Q: An arginine on a target loop sits among a glutamate, a phenylalanine and a tyrosine of the binder. The target is an Archease domain-containing protein, and the binder is a nanobody.

Target sequence: MIELGKCLGIYRFQSAEVLDLSAWPRPTTADIALRAFASSPSRLFTEATLGMQNILLSENAQKNLNTHIRSSGVWQISAPRNRDEKQWDLLLVQWMEEVLYRSEIHGEWLVDCHLNFQWNTKEVIVNAQVSWIENEEIEREIEIKAVTTHELQFSELKQGENAYSTWEQVPDFQGPGWFCDVVFDI

Starting nanobody: AVQLQASGGGFVQPGGSLRLSCAASGFTGTLLEMGWFRQAPGKEREFVSAIPLETGRTYYADSVKGRFTISRDNSKNTVYLQMNSLRAEDTATYYCAANIQDSPSVSRAQRYWGQGTQVTVSS

Predicted structure:
């Protein structure tokens, strides 16, 4: 039985530094990719978001996550709507950036979310019911500098359709269902 | 006035079971999440379990995983905590908590607490 709303894989890209004859090698920042799937766009936003949060946690933080006091709230974002088609992919990027911003600026480390979408003629409004813990209580393994649009995908697949992976070790996804691919700059 | 009415505490022997319930009422905003905390004498209040009401995802402290089960009835604004395989170290006052967004203009929900119910596990 396939579970609804599951993160399929997390892959890290390592950039190779080009050496010249007079230069000393320097470490480079690796990129990380995420593929997730779900039965609906709302559930896919949840699974992708929780996948991003899990990438950031140390092993110790993952173990101790449920020892912290939980806060709740409703976060809202909106985006202009320039076309009739729903731009789920760009909205996901904006939402993930909001999650990272809340953690960095307000100390709010998201641990659960449920998003409701209101697609109007000129905008989309997102109301997210969220739970978080205080960021000062969270040990992080890595930092995400940006959620990129590089190879960004967010699509519904019908039965018999495939989302082939361009990322090493990330499996193909076979419909039916919704999937997304997101690349983070670390 | 927001009220959290908890019930179901009591005395049990080790290995026994209890079921706590907590009903939320008197709020005008949006009830987002409910959960349970406990406090033993001389110790800080600690997290036991939580359930965000829209997603229904369940969260447990490691000390109670596999023994306690949280559930909800959204039509009654009520959560339940089924406590099985009880141990002496589960002895505490158990507090229901609810996170309620009192106004749509405020993003952070206010946390409300019940009066507590005593659970005593002893031979």
């Amino acid at each position: 039985m396939i579970e609804l709303g599951k993160c399929l894989g997390i892959y890290r890209f390592q950039s190779a530094e080009v050496l010249d004859l007079s230069a000393w090698p320097r470490p480079t920042t690796a990129d990380i990719a995420l593929r997730a799937f779900a039965s609906s766009p709302s559930r896919l936003f949840t699974e992708a978001t929780l996948g991003m949060q899990n990438i950031l946690l140390s092993e110790n933080a993952q173990k101790n996550l449920n020892t912290h006091i939980r806060s709740s709230g409703v976060w809202q974002i909106s985006a202009p709507r320039n076309r009739d088609e729903k731009q789920w992919d760009l909205l996901l990027v904006q939402w993930m950036e909001e999650v990272l911003y809340r953690s960095e600026i307000h100390g709010e480390w998201l641990v659960d979310c449920h998003l409701n979408f209101q697609w109007n003629t000129k905008e989309v409004i997102v109301n997210a019911q969220v739970s978080w813990i205080e960021n000062e209580e969270i040990e992080r393994e890595i930092e995400i500098k940006a959620v990129t649009t590089h190879e960004l995908q967010f699509s519904e697949l019908k039965q018999g359709e495939n989302a082939y992976s361009t990322w090493e070790q990330v499996p193909d996804f076979q419909g039916p269902g919704w999937f997304c691919d997101v690349v983070f700059d670390i | 006035a927001v009220q959290l009415q908890a019930s179901g505490g009591g005395f049990v022997q080790p290995g026994g079971s209890l079921r706590l319930s907590c009903a939320a009422s008197g709020f005008t905003g949006t009830l987002l999440e409910m959960g349970w905390f406990r406090q033993a004498p001389g110790k800080e209040r600690e997290f036991v379990s939580a359930i965000p009401l829209e997603t229904g995802r369940t969260y447990y402290a490691d000390s109670v995983k596999g023994r306690f089960t949280i559930s909800r009835d959204n039509s009654k604004n009520t959560v339940y905590l089924q406590m099985n395989s009880l141990r002496a170290e589960d002895t505490a006052t158990y507090y229901c908590a609810a996170n309620i967004q009192d106004s749509p203009s405020v993003s952070r929900a206010q946390r409300y607490w019940g009066q507590g119910t005593q659970v005593t596990v002893s031979s």

How should I read the comparisons?

A: That arginine is R70, with numbering sequential along each chain rather than by an antibody scheme. All structures and outcomes here are computed estimates that experiments would have to confirm. Each round starts from the best design so far and is compared with it.

Q: The first round changes Q to L at position 101 and R to D at position 111, both in CDR3. Q101 rests against target V74, and R111 hydrogen-bonds to the backbone of target R70. What happens?

A: Predicted affinity decreases sharply, and no reliable pose emerges. Replacing a long cation with a short acid may forfeit the backbone bond, but neither mutation is tested alone.

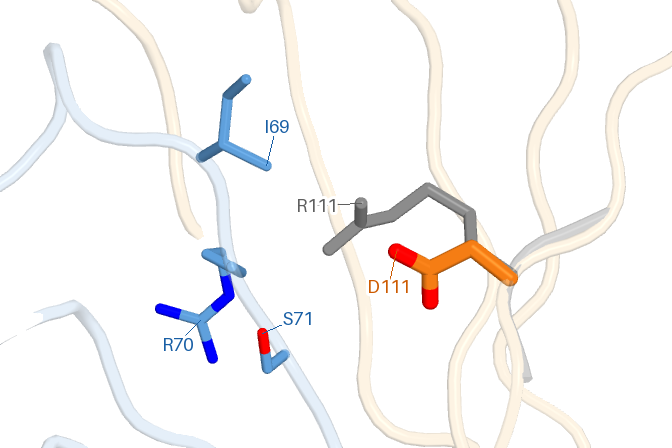
R to D at position 111, overlaid on the earlier pose, with the old side chain gray, the new one orange and target I69, R70 and S71 blue. Here and below, any dashes link polar atoms that lie close in one sampled model; the discussion ignores those that don't recur across predictions.

Q: What about E to P at position 54, where CDR2 lies against target H114 and Q129?

A: The modelled interface improves, and P54 is carried forward. It keeps both neighbours, while binder S107 gains a hydrogen bond to the backbone of target V74. Proline may steady the loop at a spot where glutamate forms no salt bridge.

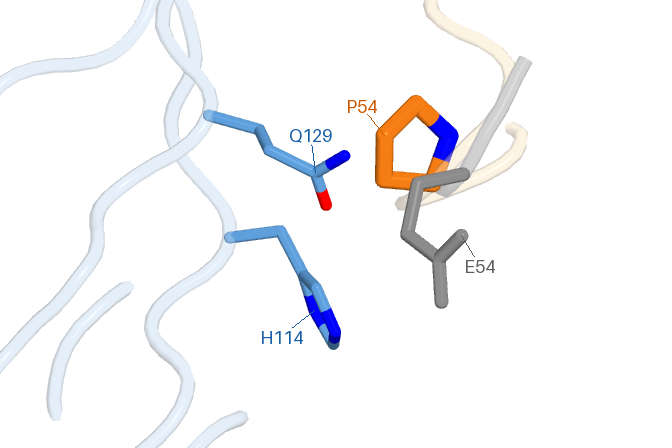
E to P at position 54, beside target H114 and Q129.

Q: In CDR1, E33 forms a salt bridge with target R70 and a hydrogen bond with target S131. How does E to Q at position 33 fare alongside Q to L at position 101, next to target V74?

A: It brings a large predicted loss. The pose shifts, neither new residue holds a steady contact, and binder F37, F47 and A50 lose their packing against target I69 or R70. The missing negative charge is a plausible cause.

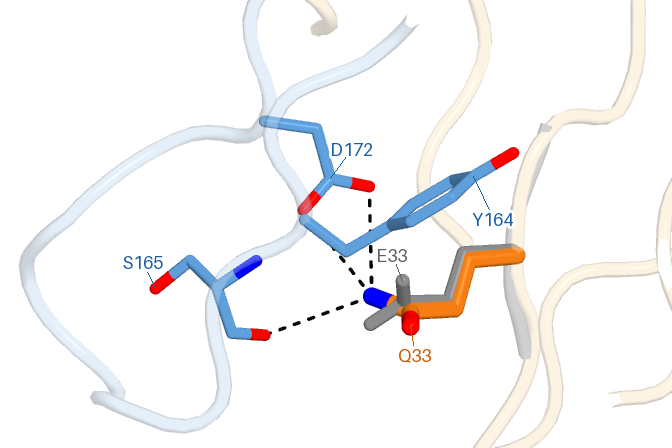
E to Q at position 33, with the old binder overlaid on the new pose near target Y164, S165 and D172.

Q: And reversing the charge that faces target R70, with E to R at position 33?

A: That is predicted to be strongly deleterious. The binder cannot be placed with confidence, probably because repulsion between arginines replaces the salt bridge.

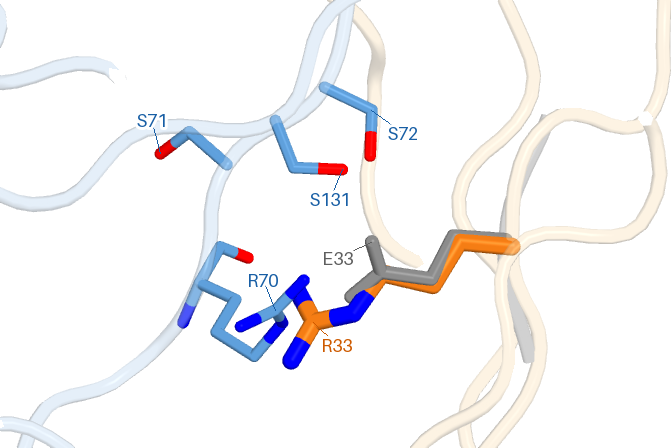
E to R at position 33, overlaid on the earlier pose near target R70, S72 and S131.

Q: Next come L to S at position 32 and R to F at position 111. L32 in CDR1 covers target S72, G73 and Q129, while R111 bonds to the target backbone.

A: The pair is far inferior by the score and yields no dependable pose. Serine offers less packing surface and phenylalanine's side chain cannot donate a hydrogen bond, so either could be responsible.

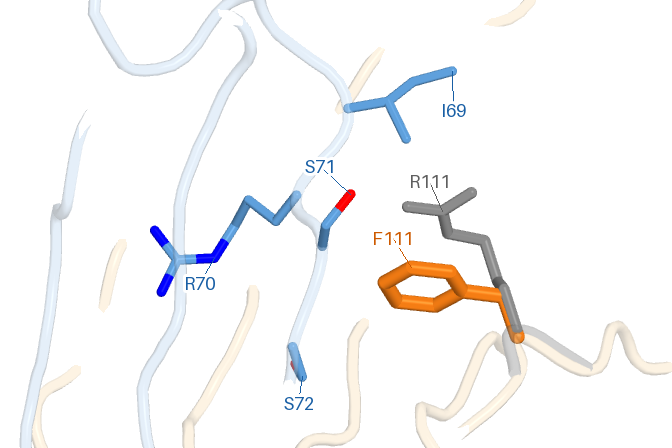
R to F at position 111, overlaid on the earlier pose near target I69, R70 and S71.

Q: What does E to Q at position 33 do alone, opposite target R70 and S131?

A: Predicted affinity decreases steeply, and the placement is uncertain. Glutamine keeps glutamate's size and can still hydrogen-bond, which suggests that the charge itself matters.

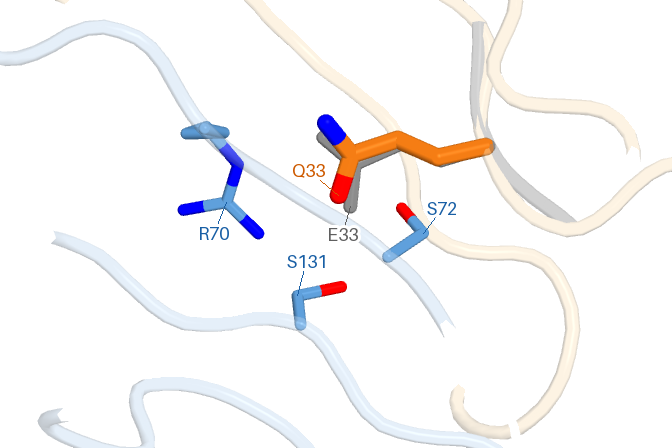
E to Q at position 33, overlaid on the earlier pose near target R70, S72 and S131.

Q: Suppose E to Q at position 33 comes with S to T at position 107, a CDR3 residue paired backbone to backbone with target V74?

A: The predicted loss is again large, with no trustworthy pose. The glutamine does comparable damage alone, so this says little about threonine except that it offers no rescue.

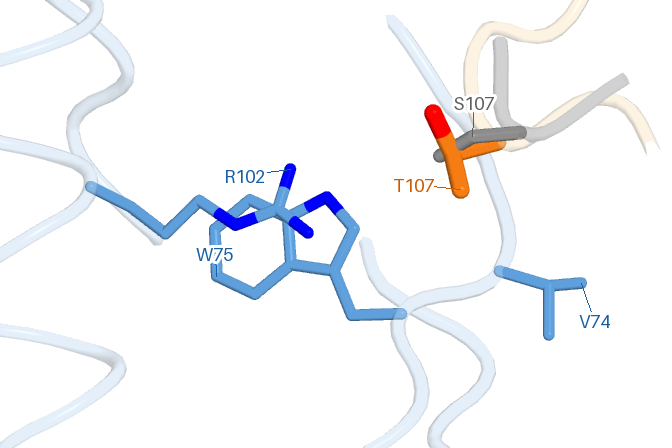
S to T at position 107, overlaid on the earlier pose near target V74, W75 and R102.

Q: How about A to Q at position 50, in CDR2, with R to Y at position 111? A50 touches target R70, whose backbone R111 holds.

A: Together they are predicted to be highly deleterious, and no pose is convincing. Glutamine might crowd R70, or tyrosine might miss the backbone bond.

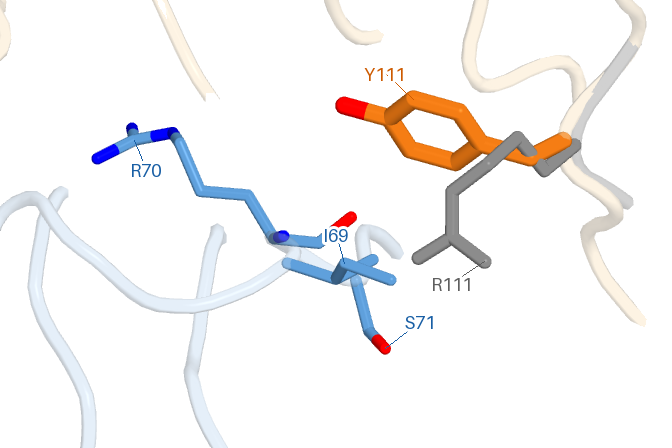
R to Y at position 111, overlaid on the earlier pose near target I69, R70 and S71.

Q: Within CDR3, what follows from Q to L at position 101 and Q to T at position 110? Q101 touches target V74, and Q110 has no lasting contact.

A: Predicted affinity increases, and both mutations are kept. L101 only grazes V74 and T110 makes no steady contact. Elsewhere, framework F47 gains target T67, while binder S107 and R108 give up hydrogen bonds. These contacts do not explain the gain.

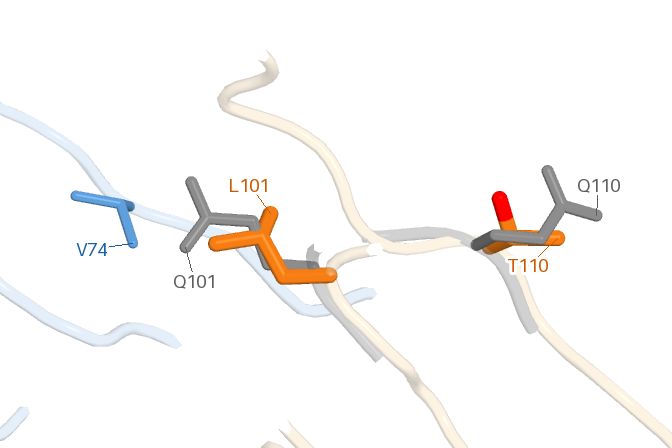
Q to L at position 101 and Q to T at position 110, with target V74.

Q: Y59 in CDR2 lies against target R70 and hydrogen-bonds to target D112 and the backbone of target V111. What of Y to K at position 59, plus R to K at position 111, beside target I69 and R70?

A: The modelled interface deteriorates badly. Binder K111 preserves the arginine's contacts, but K59 loses the tyrosine's hydrogen bonds and puts a positive charge near R70. That points to position 59, though it is not isolated.

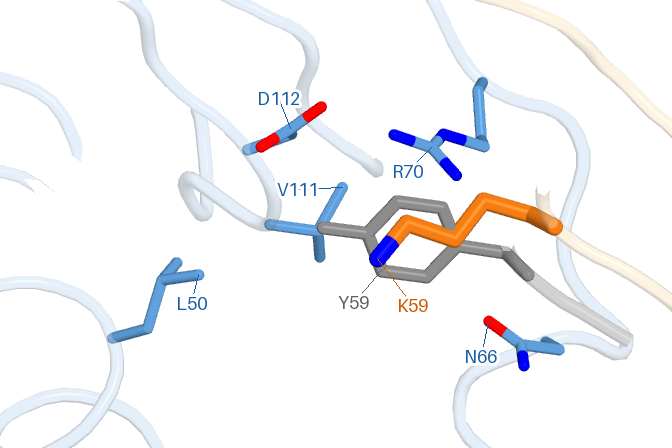
Y to K at position 59, near target R70, V111 and D112.

Q: Take L to Y at position 32, over target S72, G73 and Q129, with Y to L at position 59, between target R70 and D112.

A: This variant is much inferior by the score. Y32 additionally reaches target V74, but L59 retains only packing with R70, and binder E33 loses its salt bridge. Both replacements of Y59 remove its ring and hydroxyl, which may help organize this region.

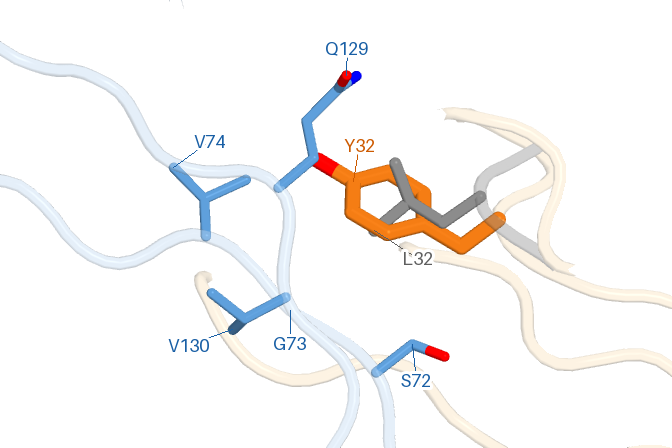
L to Y at position 32, near target S72, G73, V74 and Q129.

Q: And L to T at position 32, on that same patch, with A to Q at position 50, against target R70?

A: A large predicted loss follows. T32 hydrogen-bonds to target S72 and Q50 to the R70 backbone, yet binder E33 loses its salt bridge. The new bonds apparently cannot compensate for disturbing that charge pair.

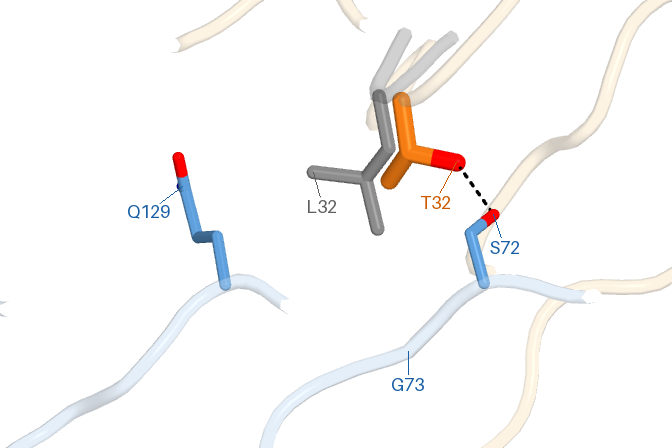
L to T at position 32, near target S72, G73 and Q129.

Q: P52 in CDR2 touches target D112, while S103 in CDR3 has no steady partner. What comes of P to F at position 52 and S to D at position 103?

A: The pair is predicted to be beneficial and joins the best design so far. F52 spreads across target D112, C113, Q129, V130 and S131, while D103 stays free. Binder E33 gains a hydrogen bond to target S72, although binder R57 loses its salt bridge to D112. The ring's broader coverage of the strands is the likelier cause, but D103 could contribute.

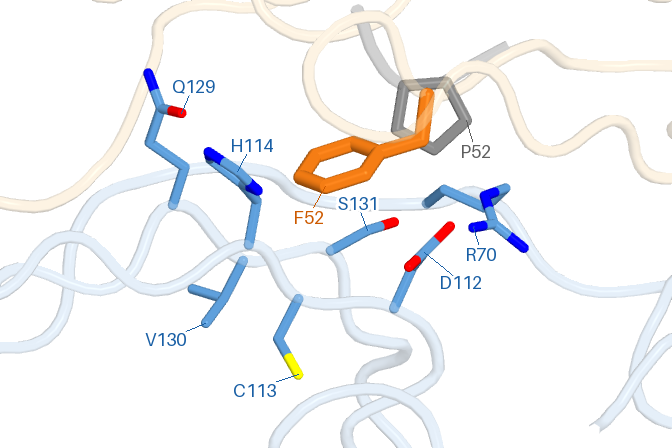
P to F at position 52, near target D112, C113, Q129, V130 and S131.

Q: What about A to L at position 109, where the CDR3 backbone pairs with that of target S72?

A: The modelled interface deteriorates markedly. L109 still touches S72, but the backbone bond disappears, as do the pairing of binder S107 with target V74 and the salt bridge from binder R108 to target E108. The extra bulk probably pushes CDR3 off the strand.

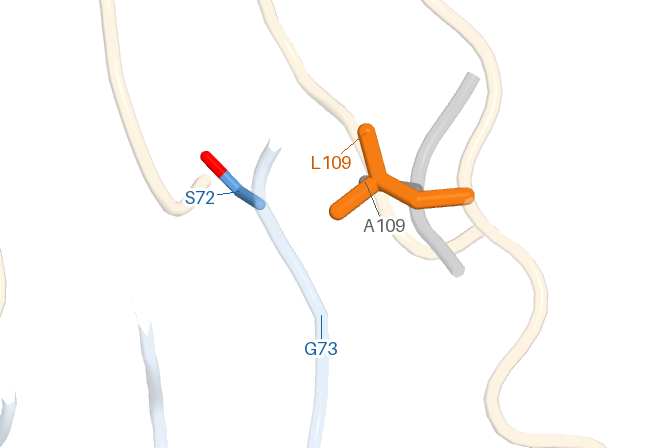
A to L at position 109, beside target S72 and G73.

Q: R57 in CDR2 forms a salt bridge with target E47 and leans on target L50 and D112. How does R to E at position 57 fare with S to E at position 107, opposite target V74?

A: Predicted affinity decreases greatly. E107 keeps the backbone pairing and adds a salt bridge to target R102, but E57 scarcely reaches D112. An acid near E47 and D112 is probably repelled.

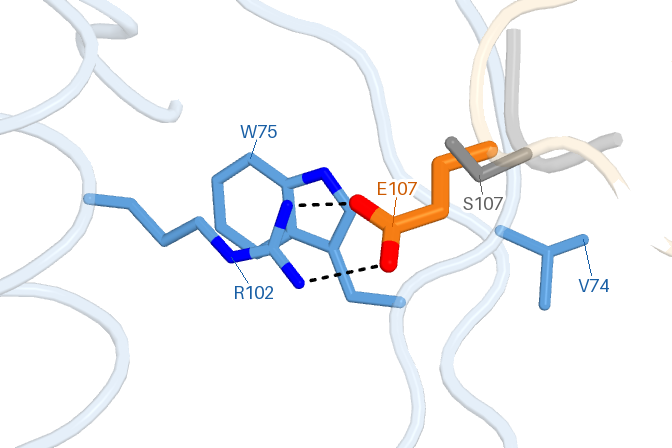
S to E at position 107, near target V74, W75 and R102.

Q: Consider T to L at position 30 and R to H at position 108. T30 in CDR1 brushes target Q129, while R108 in CDR3 forms salt bridges with target E108 and E134 and rests on target W132.

A: The combination is predicted to be neutral and is not kept. L30 settles against Q129, and H108 hydrogen-bonds to E108 while staying on W132. These contacts may offset the lost salt bridges.

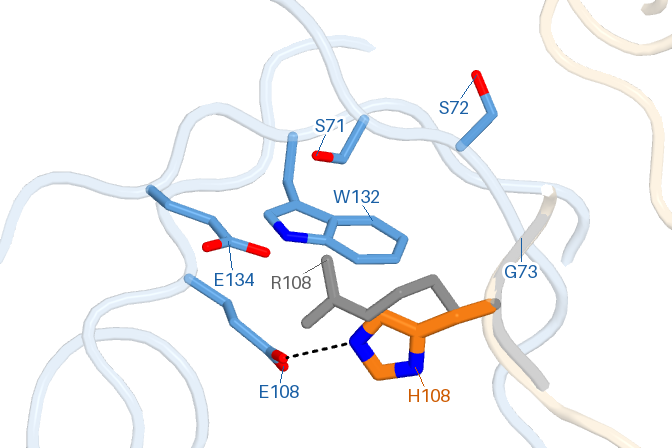
R to H at position 108, near target E108, W132 and E134.

Q: What if R to W at position 57 and R to F at position 108 replace the arginines paired with target E47, E108 and E134?

A: The variant is about level by the score, so the arginines stay. W57 lies against target R43, T46, E47 and L50, and F108 against target W132. Aromatic packing seems able to stand in for these salt bridges.

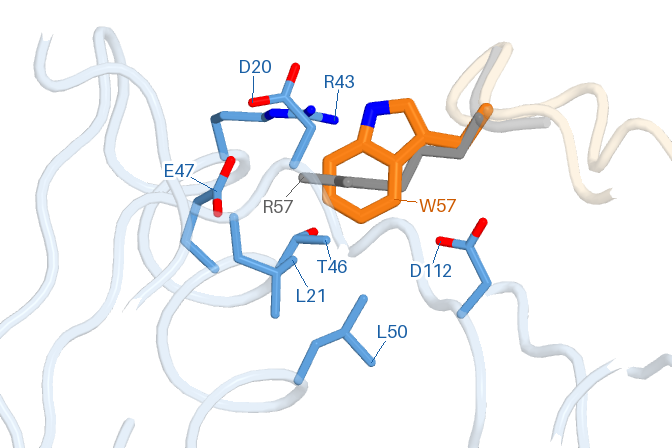
R to W at position 57, near target R43, T46, E47 and L50.

Q: Which design is best overall?

A: The one carrying F52, P54, L101, D103 and T110. It is far superior to the start by the score, and its interface is predicted with confidence.

Final nanobody: AVQLQASGGGFVQPGGSLRLSCAASGFTGTLLEMGWFRQAPGKEREFVSAIFLPTGRTYYADSVKGRFTISRDNSKNTVYLQMNSLRAEDTATYYCAANILDDPSVSRATRYWGQGTQVTVSS

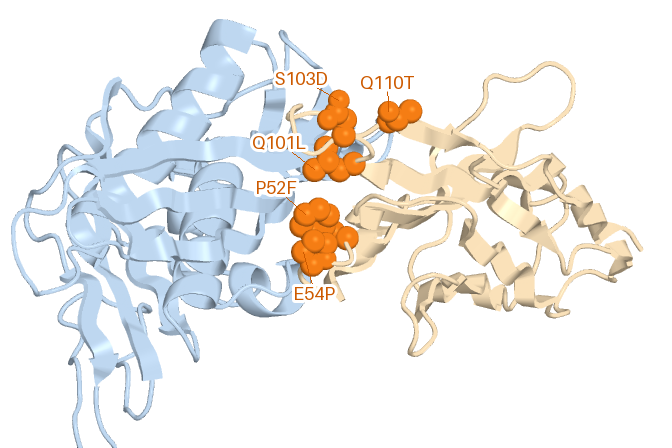
The whole final complex, with the target pale blue, the binder pale orange and side chains that differ from the start as orange spheres.

Q: What does this target want from a binder?

A: The predictions favor a negative charge at binder position 33 facing target R70, with Y59 and framework F47 alongside. They favor a small residue at 109, which lets CDR3 pair with the target backbone at S72 and V74. Over the target strands they favor proline at 54 and probably an aromatic ring at 52. Binder L32, A50, Y59 and R111 seem worth keeping, though each is changed only alongside another mutation. Positions 57 and 108 accept arginines or aromatic rings.

They disfavor neutralizing or reversing the charge at 33, adding bulk at 109 and, less certainly, placing an acid at 57 or a lysine at 59.